Biochemist: The site on ferrous iron transport protein A from Proteinivoraceae poses a mixed chemical problem: a binder has to cover greasy side chains while satisfying nearby charges and exposed backbone. Our starting point is an 86-residue minibinder.

The target sequence: MCLYNMKANCRGIIVNTPSNTLLEALGVRKGKCFLCKVKQPFGGPMVIQIDERKVAIDKTIAENIIIQELEQVKEAI

The starting binder: SNLSENEILEIIAYAFRLLIIAARDLPGGGAEIKRIVRMLEDVGRKYPDAKVQRHVSKMLEQMKDPKKRAEALEQAKNGLMIMEMN

Predicted structure:
């Protein structure tokens, strides 16, 4: 799935990224675990946390980042 | 001054969205740039938080300087609009 479809407070692992030197410099790389911190309505940028960095990513970039969502134990159904 | 971390991040991300809109969705009109600058100034007036102030001030500098504004527009066209929030 793409990064942009992640929900806030969910974790995932980056599987693939577009070629982008700023993404790499900010630590957004294949194999990294991330937490989705903030989602904005109506196609706004999202905020993720990787290690100690919080990064805002525009929708067009986030749609091209492939991730695997980490399964978490759900306590409330 | 009593905002949670996520509320601060949401405000800064909203300001970043305004910058992206100005860089991508403006068909070259100066009136839209002025409107976006006013909206950024309003964010700075509403939220005295130090991180909000720092990021908004940087974004305002990018929008008010024609050279920095042209660089932001080119980055947006190439899908390079990413910002460190720290």
């Amino acid at each position: 799935m793409c990064l942009y479809n992640m929900k806030a407070n969910c974790r995932g692992i980056i599987v693939n990224t577009p070629s982008n030197t700023l993404l790499e410099a900010l630590g957004v790389r294949k194999g990294k675990c991330f937490l989705c911190k903030v989602k904005q309505p109506f196609g706004g940028p999202m905020v993720i946390q990787i290690d100690e960095r919080k990064v805002a990513i525009d929708k067009t970039i986030a749609e091209n980042i492939i991730i695997q969502e980490l399964e978490q134990v759900k306590e409330a159904i | 001054s009593n905002l949670s971390e996520n509320e601060i991040l949401e405000i800064i991300a909203y300001a970043f969205r305004l910058l992206i809109i100005a860089a991508r969705d403006l068909p070259g009109g100066g009136a839209e740039i002025k409107r976006i600058v006013r909206m950024l100034e309003d964010v700075g007036r509403k939220y005295p938080d130090a991180k909000v102030q720092r990021h908004v001030s940087k974004m305002l500098e990018q929008m008010k300087d024609p050279k920095k504004r042209a660089e932001a527009l080119e980055q947006a066209k190439n899908g390079l609009m990413i910002m460190e929030m720290n």

Structural biologist: All structures here are computed, as is every verdict on whether binding rises, falls or holds. The binder's first helix lies across the target, with E5 near one end pairing with target K37 and K54, and R24 near the other pairing with target D58. The binder's C-terminal strand and tail hydrogen-bond along the target strand running from K54 toward D58. We compare each mutant with the baseline, the best design so far.

Biochemist: Does M81->R, in the binder's strand, bring about stronger predicted binding?

Structural biologist: No, predicted binding weakens greatly. M81 makes a backbone hydrogen bond with target D58, whereas arginine only grazes target K54, V55 and A56. The binder shifts, losing the R24 salt bridge and R17's bond to target P41. A side chain can apparently upset a pairing made through backbone.

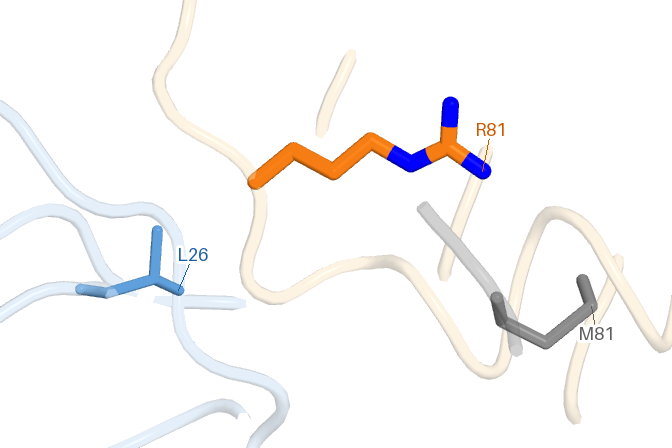
M81->R near target L26, with the old binder laid onto the new pose; in close-ups, old side chains are gray, new ones orange and target residues blue. The close-ups each come from a single predicted structure, whose polar contacts are dashed; a bond that most other predictions lack is treated as absent in the text.

Biochemist: Does Y14->P + R24->Q, both in the first helix, compromise binding in the model?

Structural biologist: Yes, severely. Proline sits closer against target Q40 than tyrosine does, but glutamine gives up R24's salt bridge to target D58 and hydrogen bond to target T60. The pose moves and M81 loses its backbone bond. Either the missing charge or proline's strain on the helix could be responsible.

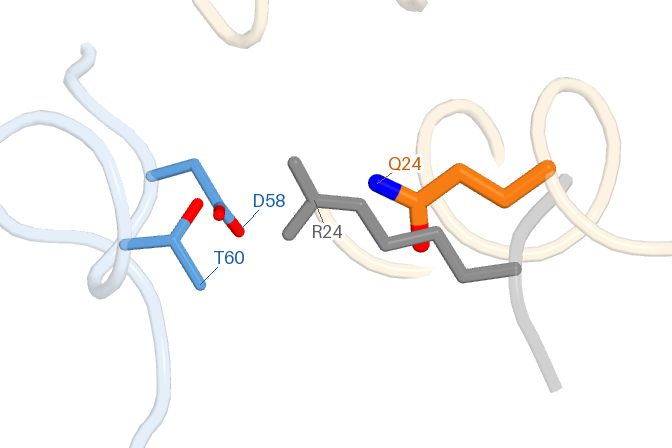
R24->Q with target D58 and T60.

Biochemist: Is the computed effect of A13->K + M81->R on affinity positive, negative or null?

Structural biologist: Strongly negative, and no reliable pose emerges. A13, in the first helix, lightly brushes target Q40, P45 and V47, where lysine may not fit. But M81->R does badly alone, so we cannot isolate the lysine's part.

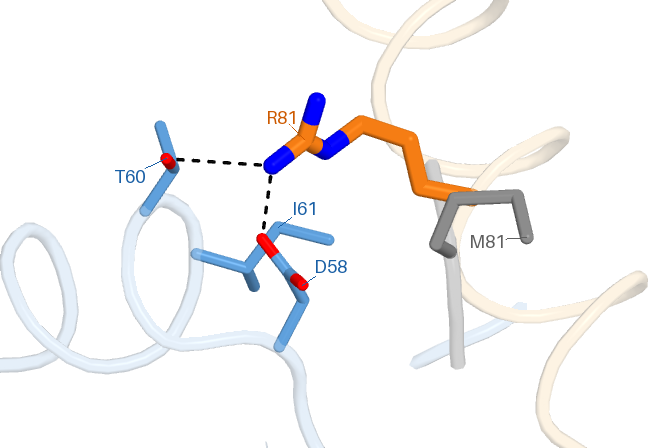
M81->R with target D58, T60 and I61.

Biochemist: Quick check on I12->A + E71->A, in the first and fourth helices: predicted gain, loss or wash?

Structural biologist: A gain, and this becomes the baseline. Neither position holds a steady target contact before or after, yet the binder's strand slides by two residues. G79 replaces M81 opposite target D58, M81 pairs with target A56, and M83 with target K54. L80 takes over the hydrophobic patch around target L22, L23 and I61 from I82. Binder L9 also reaches target V47. The mutations presumably act through the binder's own fold, though neither can be credited separately.

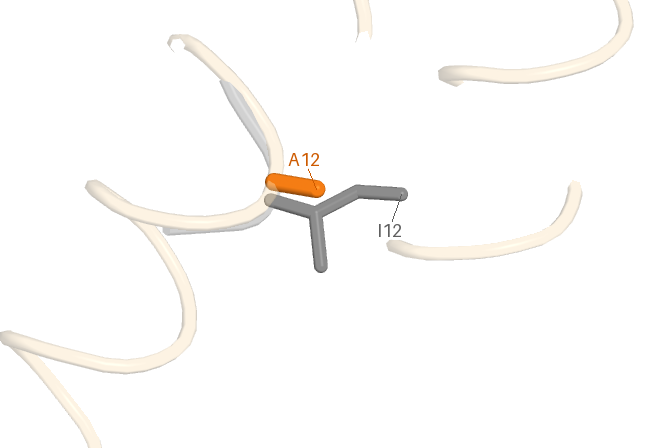
I12->A, with no target residue close enough to draw.

Biochemist: Is I82->V, in that strand, expected to enhance or reduce affinity?

Structural biologist: Neither, so I82 stays. Both side chains rest against target L26 and R53, suggesting that isoleucine's extra carbon contributes little.

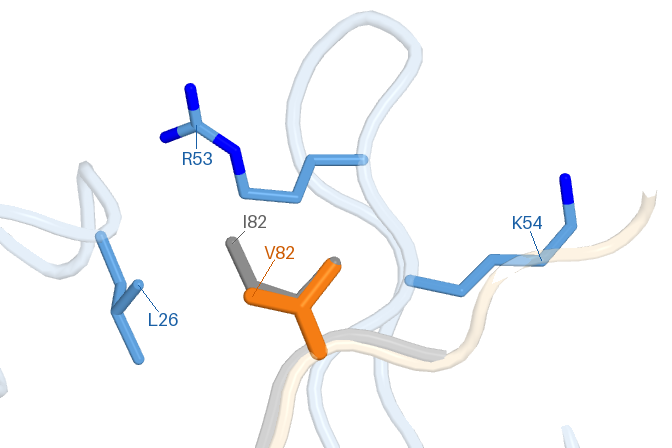
I82->V with target L26, R53 and K54.

Biochemist: Does G79->K + M81->I give stronger predicted binding than the baseline?

Structural biologist: No, it is predicted to be much weaker. Both backbone pairings survive, and the lysine, in the loop before the strand, even leans on target D58 and hydrogen-bonds to target T60. However, binder R24 loses its salt bridge to D58. Lysine may crowd it out, though the isoleucine could also contribute.

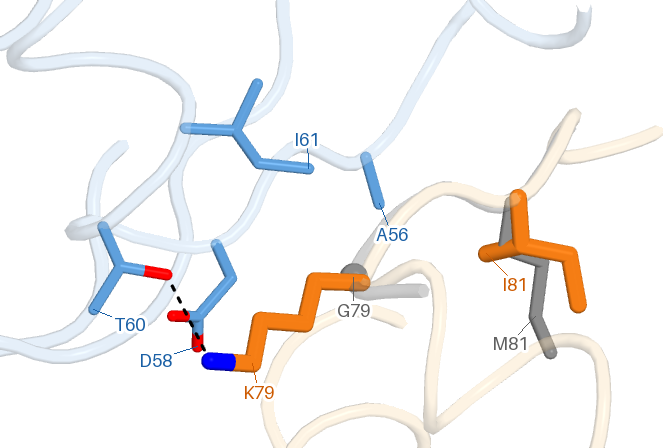
G79->K + M81->I with target A56, D58, T60 and I61.

Biochemist: Does Y14->F + I20->V, in the first helix, compromise modelled binding?

Structural biologist: Yes, it does. Position 14 only skims target Q40 with either ring. I20 packs against target D58, a contact the shorter valine fails to hold, and binder M85 comes off target K54. Lost reach at position 20 is a plausible cause, though the pair leaves that unproven.

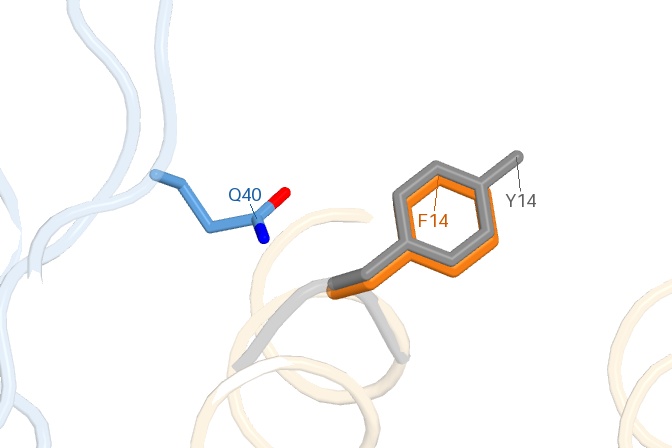
Y14->F beside target Q40.

Biochemist: Is the predicted effect of E10->M + L80->V positive, negative or null?

Structural biologist: Null, and neither is kept. In the first helix, methionine retains E10's backbone hydrogen bond to target Q40 and adds packing along target V38, K39 and Q40. In the strand, valine still touches target L23, L26 and I61 but gives up L22 and I57. The changes may offset each other, or both may be mild.

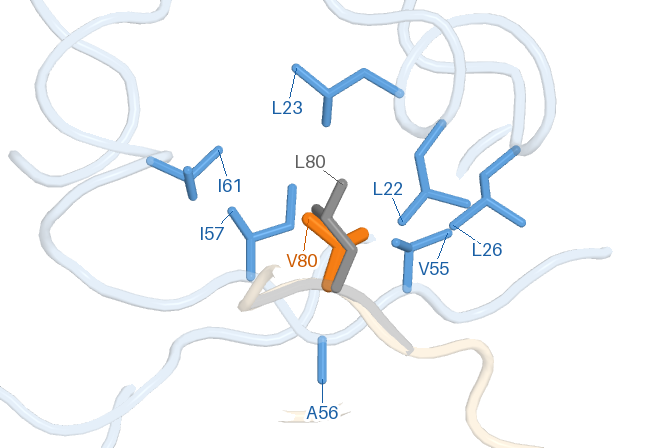
L80->V with target L22, L23, L26, I57 and I61.

Biochemist: What about R17->I, midway along the first helix: gain, loss or wash in the prediction?

Structural biologist: A large loss, with no dependable pose. R17 hydrogen-bonds to the backbone of target P41 and F42 and lies over G44 and P45. Isoleucine has neither the length nor the donors to do this, which suggests that arginine anchors the helix to this target loop.

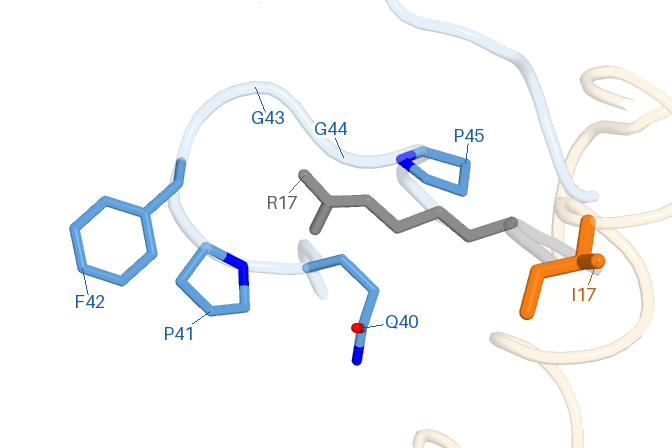
R17->I laid onto the baseline pose, beside the target loop from Q40 to P45.

Biochemist: Is E5->Q + A13->P, both in that helix, expected to enhance or reduce affinity?

Structural biologist: Expected to reduce it sharply, and the model cannot settle on a complex. Glutamine removes the charge that pairs with target K37 and K54, while proline interrupts the helix where it passes target Q40 and V47. Either might suffice.

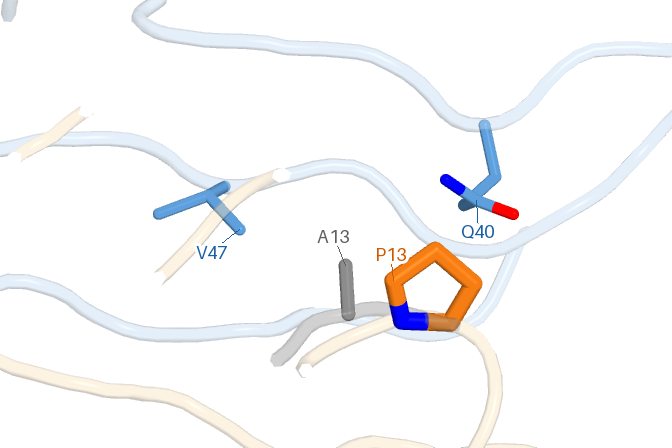
A13->P laid onto the baseline pose, with target Q40 and V47.

Biochemist: Does F16->Y, also in the first helix, strengthen predicted binding?

Structural biologist: No, predicted binding falls a long way. Both rings sit on target P45 and A56, so the contacts don't explain it. Perhaps the hydroxyl is buried without a hydrogen-bonding partner.

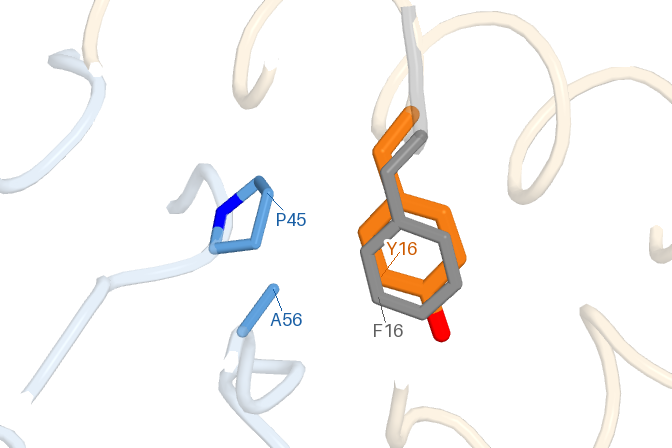
F16->Y with target P45 and A56.

Biochemist: Does R17->L + L80->T compromise computed binding?

Structural biologist: Yes, heavily. Leucine still covers target G44 and P45 but cannot hydrogen-bond to that loop. Threonine barely reaches target N20, L22 and I61, abandoning L80's broad hydrophobic contact. The pose shifts and the strand slips back, with M81 again opposite target D58. With two anchors changed, the blame cannot be divided.

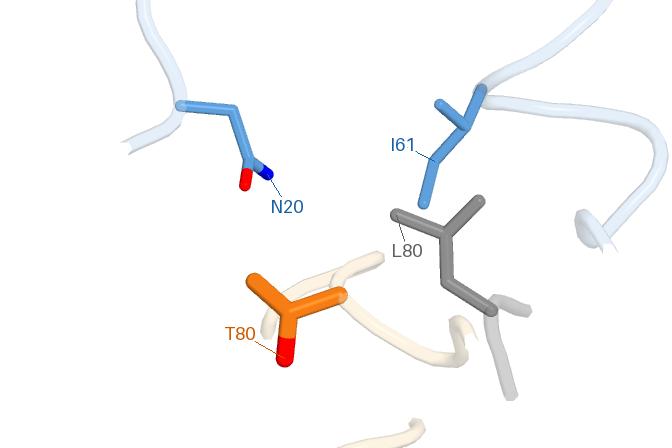
L80->T with target N20 and I61, the old binder laid onto the new pose.

Biochemist: Is the modelled effect of A31->K, in a binder loop, positive, negative or null?

Structural biologist: Null, so alanine stays. Neither residue has a lasting target contact. Binder M85 leaves target K54 here too, so that contact seems dispensable.

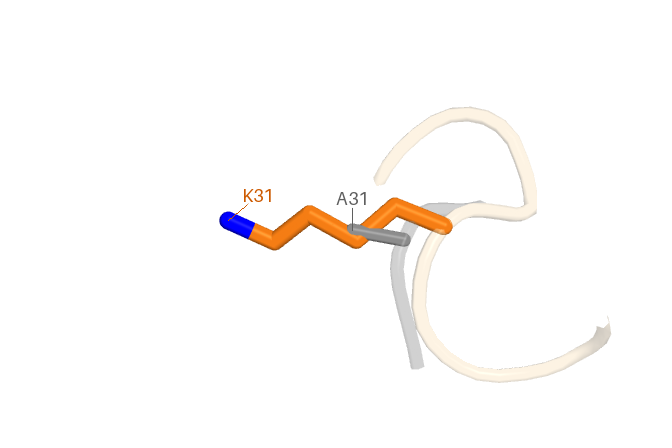
A31->K, with no target residue near enough to show.

Biochemist: And L80->R by itself: predicted gain, loss or wash?

Structural biologist: A loss. Leucine nestles among target L22, L23, L26, I57 and I61, while arginine merely brushes N20 and I61. The strand again reverts to its starting register. I infer that this patch rejects a charge, and that a hydrophobic residue at position 80 helps hold the newer pairing.

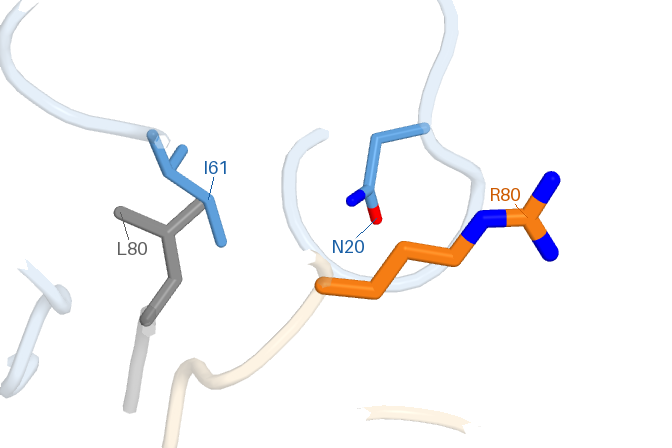
L80->R with target N20 and I61, the old binder laid onto the new pose.

Biochemist: Is E5->W + L80->V expected to enhance or reduce affinity?

Structural biologist: Expected to reduce it greatly. Tryptophan forfeits the salt bridges to target K37 and K54 and finds no steady replacement, and binder N6 loses its hydrogen bond to K37. Valine holds target L22, L23 and L26 but not I57 or I61. Since L80->V is tolerated alongside E10->M, suspicion falls mainly on position 5, though it isn't isolated.

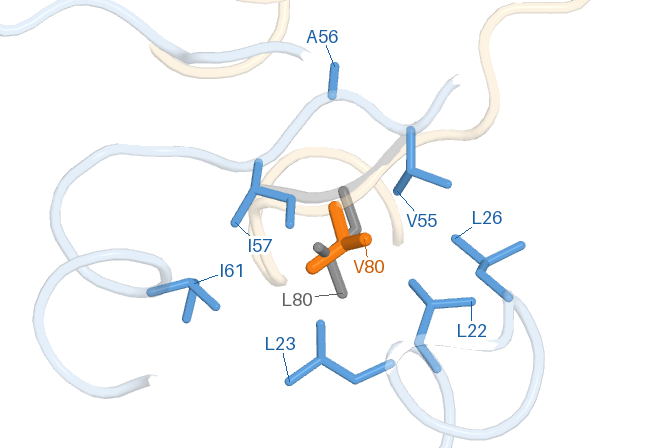
L80->V with target L22, L23, L26, I57 and I61.

Biochemist: Does I82->Y bring about stronger predicted binding?

Structural biologist: Yes, and it joins the baseline. Tyrosine keeps the contact with target R53 and loses the one with L26, while neighboring binder M83 gains packing on target V47 and V55. An aromatic ring can lie favorably against arginine, and may help seat the tail. Valine makes no difference at this position, so the ring's shape or chemistry probably matters.

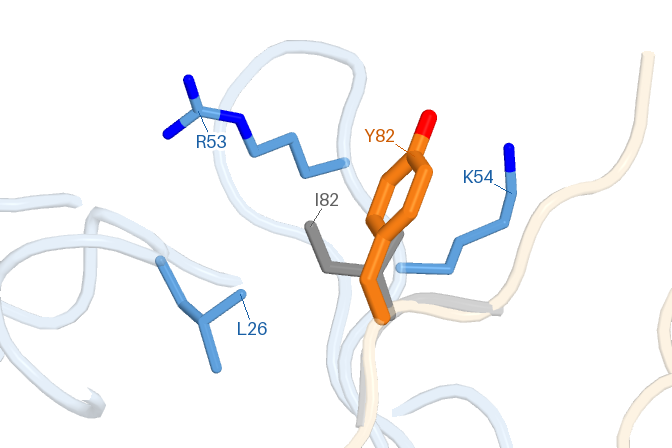
I82->Y with target L26, R53 and K54.

Biochemist: Does E10->V + R24->H, in the first helix, compromise predicted binding?

Structural biologist: Yes, badly, leaving no trustworthy pose. E10 rests on target V38 and bonds through backbone to target Q40, and valine is less suited to a helix. Histidine is shorter than arginine and mostly neutral, a poor partner for target D58. Both could contribute.

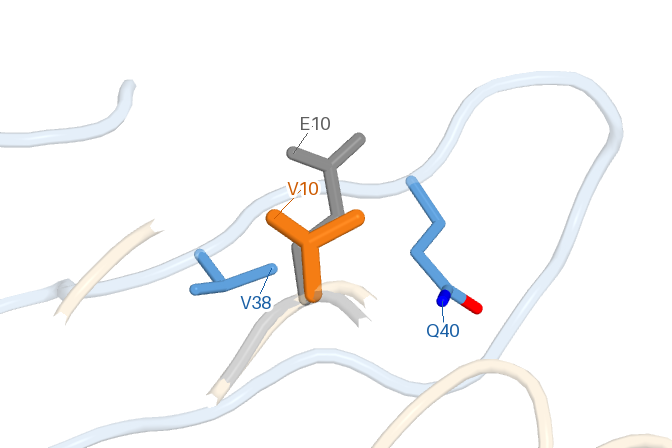
E10->V with target V38 and Q40.

Biochemist: Is the computed effect of L9->F + R17->K, in the same helix, positive, negative or null?

Structural biologist: Strongly negative. Phenylalanine keeps leucine's contacts with target K37, V47 and K54. Lysine touches only target P45, losing G44 and the hydrogen bonds to P41 and F42. Positive charge alone seems unable to replace arginine's flat, multi-donor tip, although the bulkier residue at position 9 may also cost something.

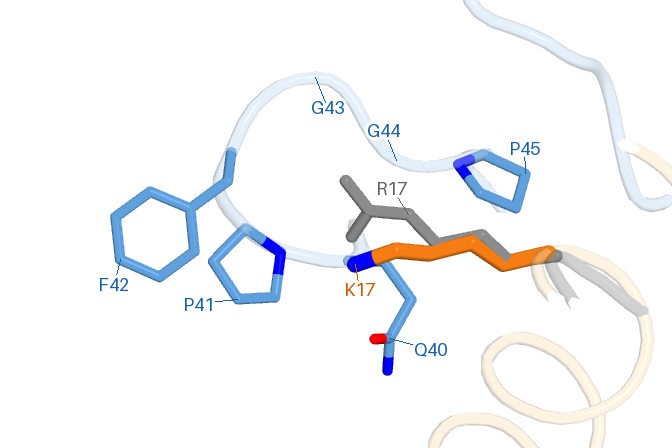
R17->K beside the target loop from Q40 to P45.

Biochemist: Which design comes out best overall?

Structural biologist: The one carrying I12->A + E71->A + I82->Y. It has a confidently modelled interface and is predicted to bind better than the start.

Its sequence: SNLSENEILEIAAYAFRLLIIAARDLPGGGAEIKRIVRMLEDVGRKYPDAKVQRHVSKMLEQMKDPKKRAAALEQAKNGLMYMEMN

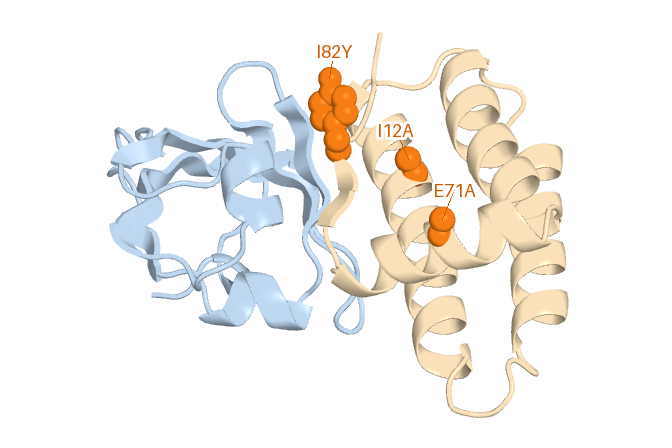
The final complex, with the target pale blue, the binder pale orange and side chains that differ from the start shown as orange spheres.

Biochemist: So what does this target want from a binder?

Structural biologist: Along the first helix, the predictions favor arginine at 17 for the backbone of target P41 and F42, and phenylalanine at 16 over target P45 and A56. With less certainty, because these change only in pairs, they favor an acid at 5 for target K37 and K54, arginine at 24 for target D58, leucine at 9, alanine at 13 and isoleucine at 20.

Along the strand, they favor backbone pairing of binder G79, M81 and M83 with target D58, A56 and K54, respectively. Position 80 should be hydrophobic for the patch around target L22, L23 and I61, with tyrosine at 82 against target R53. Alanines at 12 and 71 together support this arrangement without direct contact.

The predictions argue against replacing R17, adding a hydroxyl to F16, or putting arginine at 80 or, in the starting register, at 81. Mutants that put proline in the first helix or break the salt bridges at either end also fare poorly, even when they add contacts elsewhere.